Scientist: The target is a helix-turn-helix type 11 domain-containing protein from Ruminococcus.

Target sequence: MIDILQYLPTGGMENAISQSALAALLRVDKRTVRALVYRARCKGAVICSTPDAVNCGYYLPECPEDAVPYVRFQQARIRSARLALRSAELYTGGEEA

Starting minibinder: DEERERLAALVRDILRRLRRDDRELANIIRTILQSIVDPASSEEELERRIAEARKKYEEVSREDRPEYREAAEFIRDAIRYLERELEERRRRSQ

Computed backbone of the complex, before any changes:
Amino acid sequence: MIDILQYLPTGGMENAISQSALAALLRVDKRTVRALVYRARCKGAVICSTPDAVNCGYYLPECPEDAVPYVRFQQARIRSARLALRSAELYTGGEEA
Amino acid sequence: DEERERLAALVRDILRRLRRDDRELANIIRTILQSIVDPASSEEELERRIAEARKKYEEVSREDRPEYREAAEFIRDAIRYLERELEERRRRSQ
């Protein structure tokens, strides 16, 4: 029943709230914060995060430009993962369901 | 830390009462709470956080509205918390 969206800053990445600060604000642990963000994203909320693997920040973009850093970062991670996966795919023959 | 928990509770209460057009105030108090929760990497960073919090205190104190007065009180208390942490770090480095 926690409404995480009311606690997220709006605007650009410079306004992001850290997982730790959000956890303190909500009185939950960081794992719960990640779960709440995931659930909100599954319901369609556009929640951007910063690229700090240990204590990432979250924010709600107010315009498309606010989301660009997050989208670019995620796209780079996806590209890297696909490149790393390529040799294993070739080993299996590229089978799909 | 009871003081950190009290400060987080103050921010929670202020954020629940803020209107959409108070976005800048909400960002200020979230950022200052983050400074309390996330340890500064160095004494220099802690000094920068205190200086920024003092600047924000002056800005927020100019407004004569209940939410801004509550936020100013939070910021003042947050500055005291950060100054205590800086003093403790300086003592440890000697």

Colleague: Every structure and outcome here is a computational prediction, with no experiment to confirm it.

Scientist: What does Q to K at binder position 34 do? Q34 hydrogen-bonds to target S18, backbone included, and rests against S18 and A21.

Colleague: Predicted affinity falls, so the starting design remains the current lead. The mutant has no reliable placement, but lysine probably cannot replace an amide that both donates and accepts hydrogen bonds.

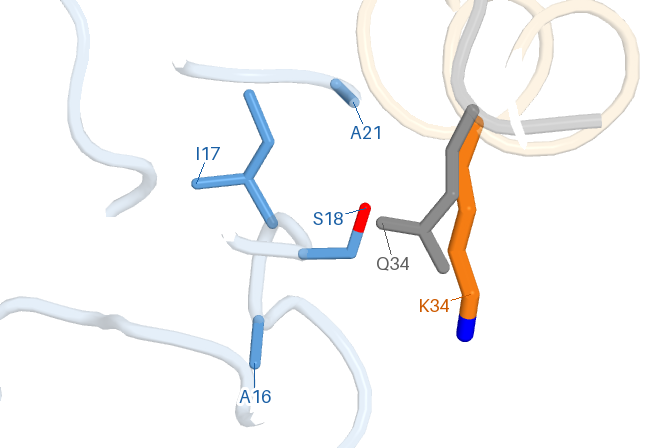
Q to K at position 34, overlaid on the earlier pose, with the old side chain gray, the new one orange and target A16, I17, S18 and A21 blue. Dashes in these pictures mark polar contacts in a single prediction; only those that persist from model to model count as bonds in the text.

Scientist: How about L to Y at position 15 with D to T at position 38? L15 touches target L25, and D38 hydrogen-bonds to target S18 and N55.

Colleague: That gives a large predicted loss and an uncertain binding geometry. Tyrosine may crowd L25, or threonine may miss the aspartate's partners.

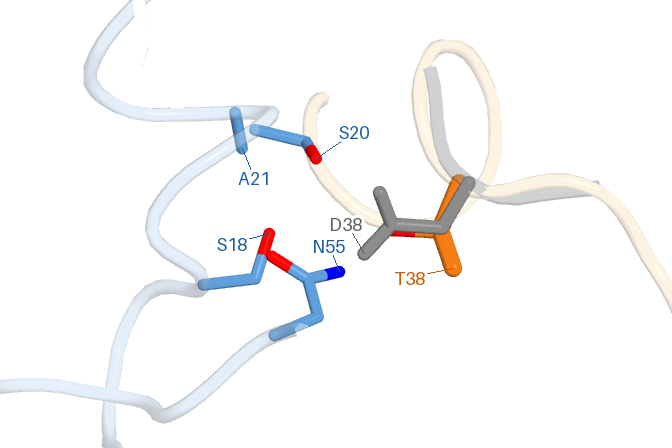
D to T at position 38, overlaid on the earlier pose beside target S18, S20, A21 and N55.

Scientist: And R to H at position 12 with Q to N at position 34? Q34 holds target S18. R12 touches target Y7, L25 and R27 and hydrogen-bonds to the backbone of A24 and L25.

Colleague: Predicted affinity rises, and this becomes the current lead. H12 hydrogen-bonds to target Y7 and still touches L25. N34 keeps the S18 bonds, adds one to the backbone of target A16 and touches I17, while binder L33 gains contact with target A21. The shorter amide may fit this loop better, and removing arginine may ease repulsion from target R27, but neither mutation can be credited alone.

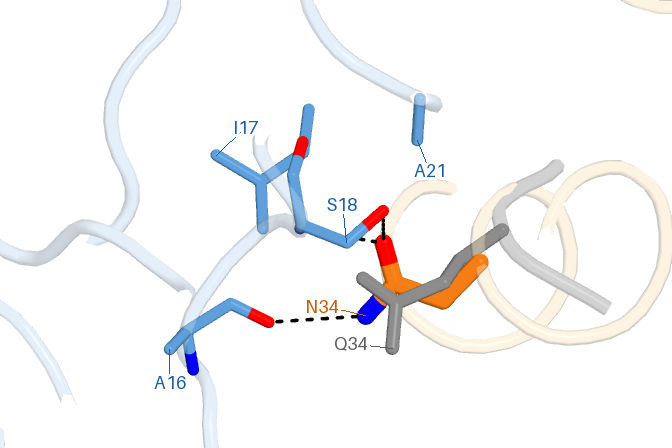
Q to N at position 34, with target A16, I17, S18 and A21.

Scientist: What about A to L at position 9, in the first helix? A9 only grazes target R27.

Colleague: Predicted affinity is lower, so alanine stays. Leucine finds no lasting target contact, and the contacts don't explain the loss.

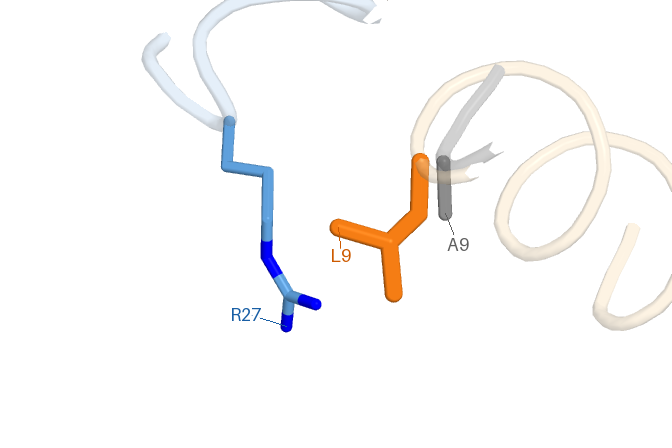
A to L at position 9, with target R27.

Scientist: Take N to R at position 34 with D to Q at position 38. Both old residues hydrogen-bond to target S18, with N34 also reaching A16 and D38 reaching N55.

Colleague: The modelled interface deteriorates sharply, leaving no dependable arrangement. Both replacements are longer and probably overshoot these closely spaced partners.

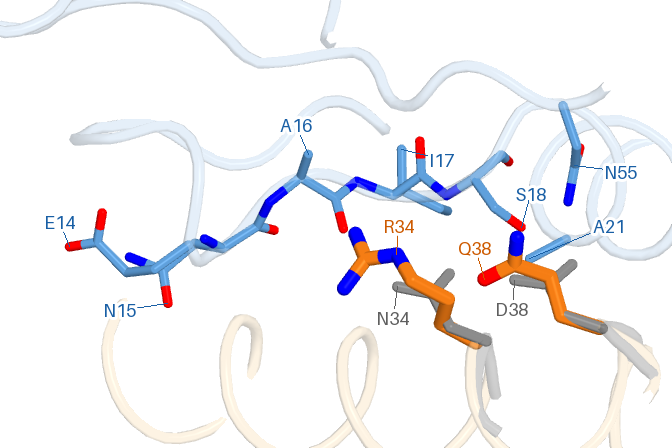
N to R at position 34 and D to Q at position 38, overlaid on the earlier pose near target E14, N15, A16, I17, S18, A21 and N55.

Scientist: What about R to L at position 30 with N to W at position 34? R30 bonds to the backbone of target Y7 and lies against P9 and I17; N34 bonds to target A16 and S18.

Colleague: The mutant is predicted to bind far more weakly. Its contacts are uncertain, but leucine's side chain cannot hydrogen-bond, and tryptophan may be too bulky.

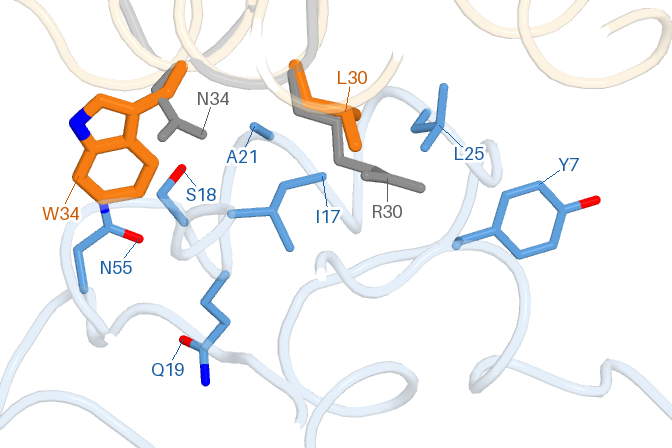
R to L at position 30 and N to W at position 34, overlaid on the earlier pose near target Y7, I17, S18, Q19, A21, L25 and N55.

Scientist: And R to Y at position 30 with L to Y at position 33? Both sit in the second helix, R30 meeting target Y7, P9 and I17, and L33 meeting target A21 and L25.

Colleague: Predicted affinity falls steeply, with no trustworthy pose. Two large rings might crowd this hydrophobic surface or bury unpaired hydroxyls.

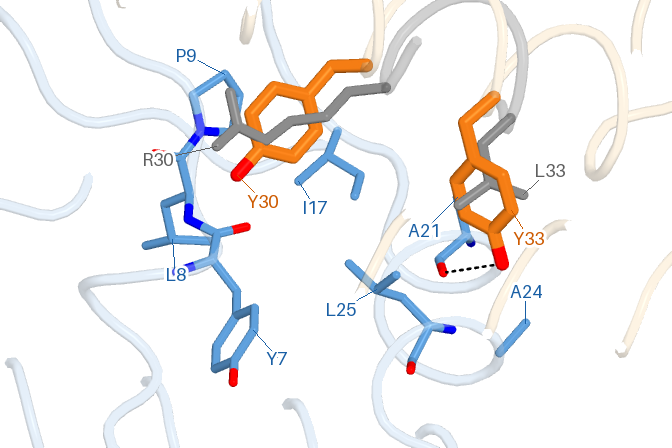
R to Y at position 30 and L to Y at position 33, with target Y7, L8, P9, I17, A21, A24 and L25.

Scientist: How does N to H at position 27 fare with N to K at position 34? N27 touches target N15, and N34 contacts the target loop from A16 to S18.

Colleague: It is a large predicted loss, and the placement is unresolved. Losing the amide at 34 is a plausible cause, though histidine may contribute.

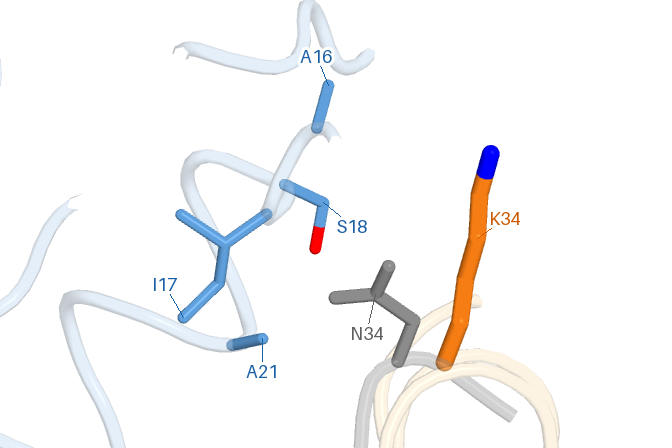
N to K at position 34, with target A16, I17, S18 and A21.

Scientist: What of L to E at position 15, where leucine lies against target L25?

Colleague: Predicted affinity is much lower. No clear pose emerges, but replacing a leucine pairing with a partly buried charge is probably costly.

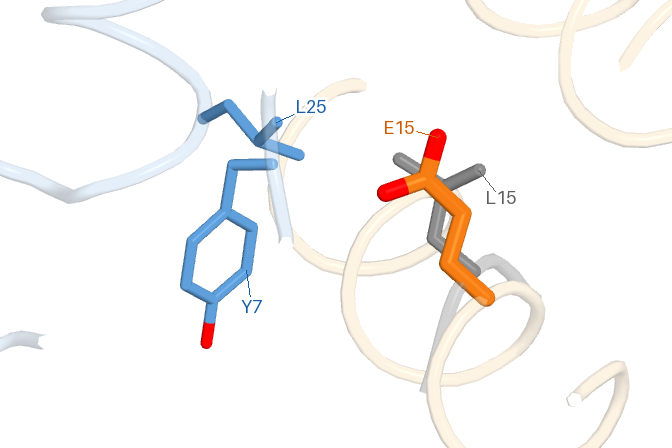
L to E at position 15, with target Y7 and L25.

Scientist: And N to K at position 34 by itself? The asparagine bonds to target A16 and S18 and touches I17.

Colleague: That alone brings a large predicted loss. Lysine bonds to the backbone of target A16 and touches S18, but the S18 hydrogen bonds disappear, as does binder N27's contact with target N15. This suggests the compact amide's several bonds matter.

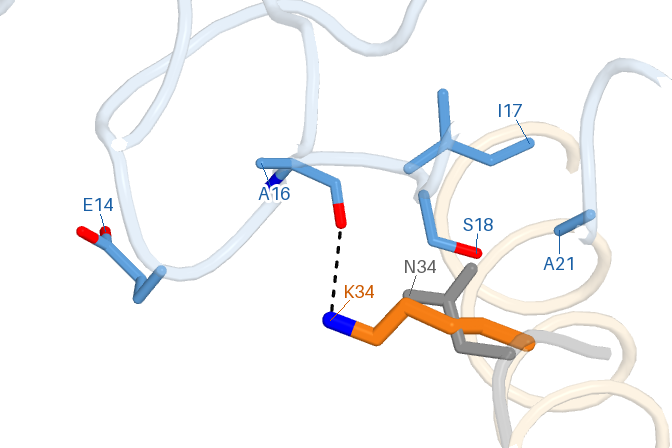
N to K at position 34, with target E14, A16, I17, S18 and A21.

Scientist: What does D to E at position 38 do? This binder loop residue hydrogen-bonds to target S18 and N55.

Colleague: The modelled interface deteriorates badly, and the new contacts can't be assigned. Charge is unchanged, so the extra carbon probably misplaces the carboxylate.

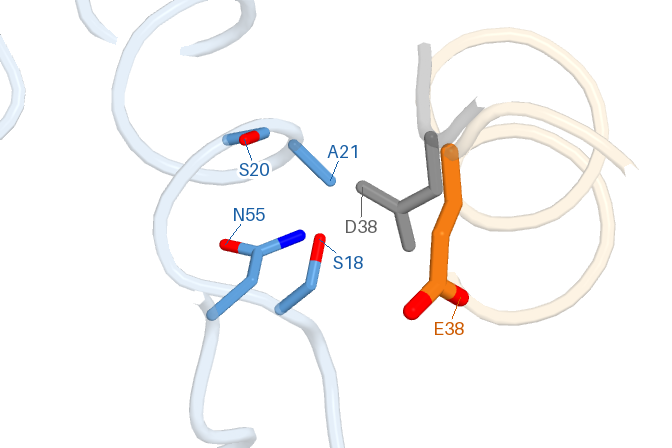
D to E at position 38, with target S18, S20, A21 and N55.

Scientist: Take H to Y at position 12 with L to T at position 33. H12 bonds to target Y7, L33 touches target A21, and both meet target L25.

Colleague: This is predicted to bind much more weakly, without a settled pose. Tyrosine may be too long to keep the Y7 bond, and threonine offers less hydrophobic surface.

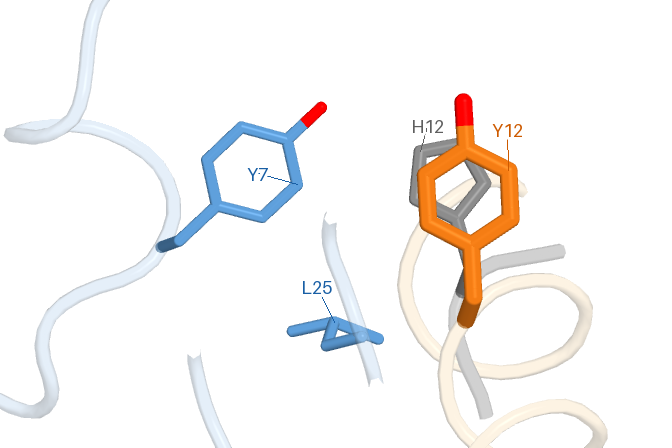
H to Y at position 12, with target Y7 and L25.

Scientist: How about R to H at position 30 with L to I at position 33? R30 contacts target Y7, P9 and I17, while L33 covers target A21 and L25.

Colleague: Predicted affinity falls. H30 keeps arginine's contacts and also rests against target Y7 and L8, but I33 only brushes target I17 and A21. Binder L15 gains target Y7, and binder N27 trades target N15 for a backbone bond to T10. Looser packing at 33 may outweigh the additions.

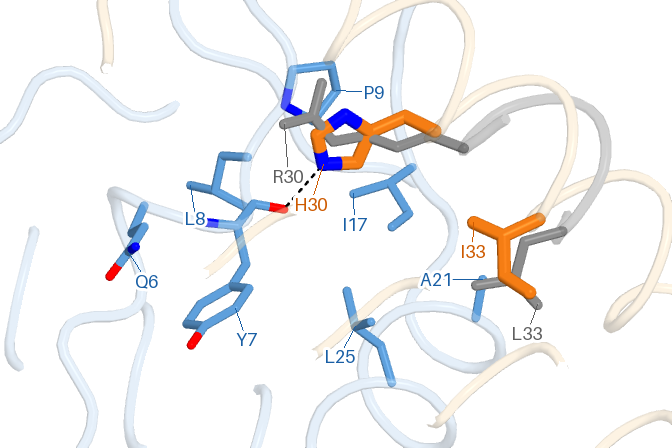
R to H at position 30 and L to I at position 33, with target Q6, Y7, L8, P9, I17, A21 and L25.

Scientist: And A to Y at position 8 with N to Q at position 34? A8 sits against target A24; N34 bonds to target A16 and S18.

Colleague: The predicted loss is large, and the geometry is unclear. Tyrosine may not fit alanine's space, and restoring glutamine may sacrifice the A16 bond.

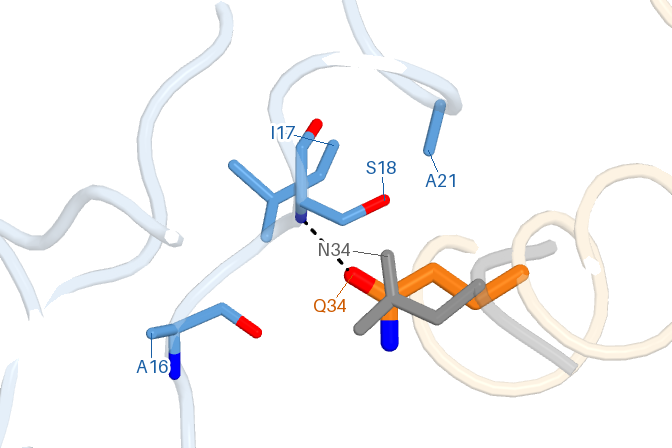
N to Q at position 34, with target A16, I17, S18 and A21.

Scientist: What about H to Y at position 12 with R to Y at position 23? H12 contacts target Y7 and L25, and R23 forms a salt bridge with target E62.

Colleague: Predicted affinity is far lower, with no reliable placement. Both mutants carrying Y12 fare poorly, suggesting crowding, but neither isolates it.

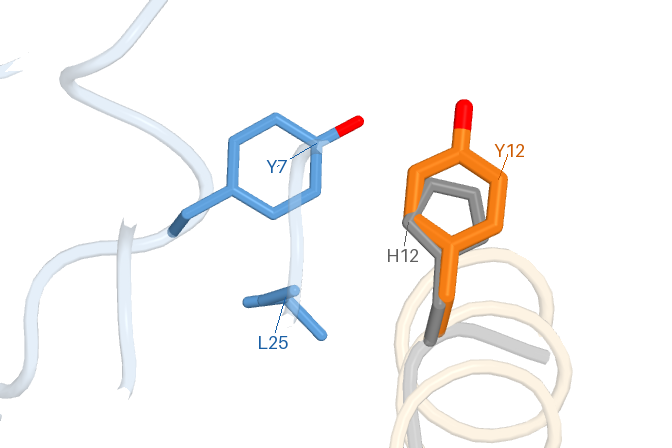
H to Y at position 12, with target Y7 and L25.

Scientist: Starting from those same contacts, what about H to V at position 12 with R to S at position 23?

Colleague: The modelled interface deteriorates greatly. The pose is uncertain, but valine cannot supply histidine's hydrogen bond, and serine may be too short to reach the target.

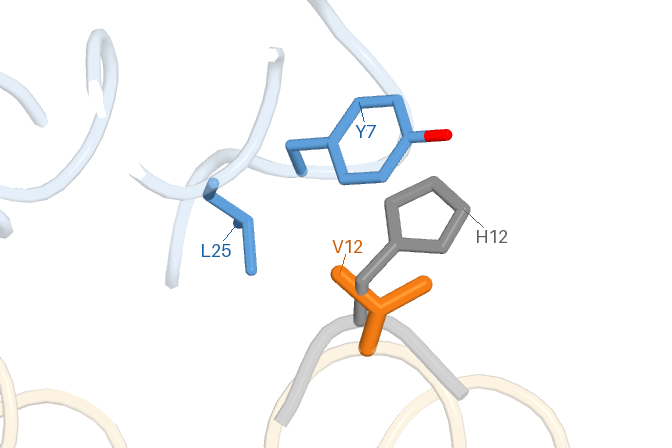
H to V at position 12, with target Y7 and L25.

Scientist: How about D to S at position 1 with E to D at position 45? Neither the binder's first residue nor this third-helix position steadily touches the target.

Colleague: Predicted affinity is higher, so both join H12 and N34 in the current lead. The new residues make no steady contact either, leaving the gain unexplained.

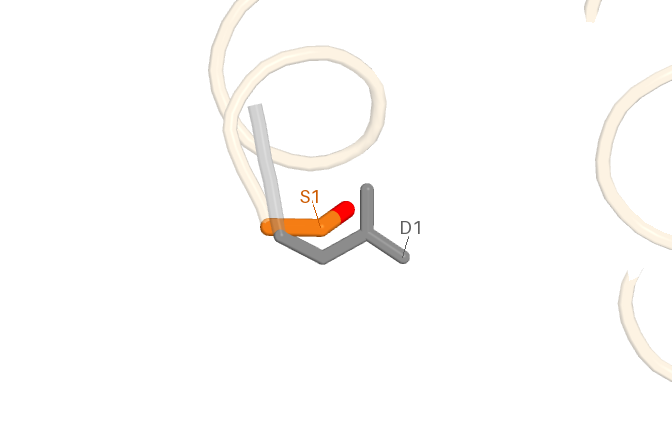
D to S at position 1, with no target residue near enough to draw.

Scientist: And R to F at position 30? Arginine bonds to the backbone of target Y7 and touches P9 and I17.

Colleague: The mutant is predicted to bind more tightly and becomes the current lead. F30 gives up the hydrogen bond and nestles against target Y7, L8, P9 and I17. Binder N27 gains target P9 and a backbone bond to T10, while binder R23 loses its salt bridge to target E62. A nonpolar ring probably suits this hydrophobic patch. Leucine, tyrosine and histidine here each come with a second mutation, so their own effects are unknown.

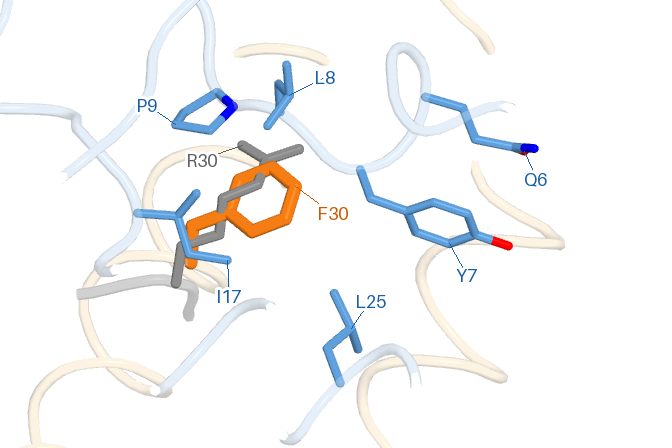
R to F at position 30, with target Q6, Y7, L8, P9, I17 and L25.

Scientist: Which design is best overall?

Colleague: That one, carrying S1, H12, F30, N34 and D45. Its predicted affinity is far higher than the starting design's, and its interface is confidently modelled.

Final sequence: SEERERLAALVHDILRRLRRDDRELANIIFTILNSIVDPASSEEDLERRIAEARKKYEEVSREDRPEYREAAEFIRDAIRYLERELEERRRRSQ

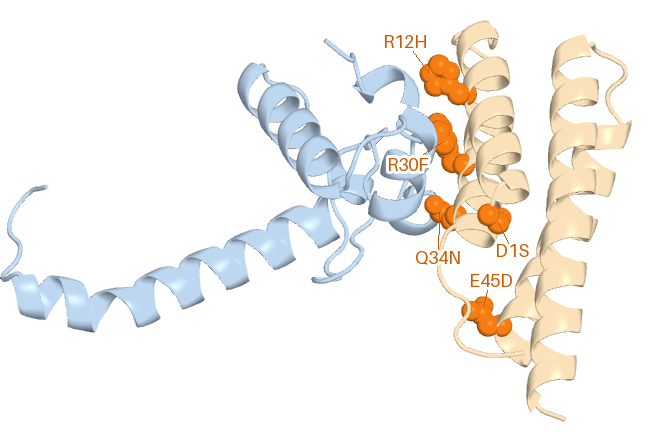
The whole final complex, target pale blue and binder pale orange, with side chains that differ from the start as orange spheres.

Scientist: What does this target want from a binder?

Colleague: The predictions favor hydrophobic packing beside precisely spaced hydrogen bonds. Binder F30 covers target Y7, L8, P9 and I17. Aliphatic V11, L15 and L33 on the binder surround target L25, while binder A8 and V37 meet target A24. Short polar side chains suit the loop around target S18: asparagine at binder position 34 and aspartate at 38. Binder H12 bonds to target Y7 without placing arginine's charge beside target R27, though its benefit is seen only together with N34.

Single mutations argue against lysine at 34, glutamate at 15 or 38, and leucine at 9. Paired ones suggest, less firmly, avoiding tyrosine at 8, 12 or 15, larger residues at 34, and replacements for L33. In these models, keeping a side chain's charge is not enough when its length changes.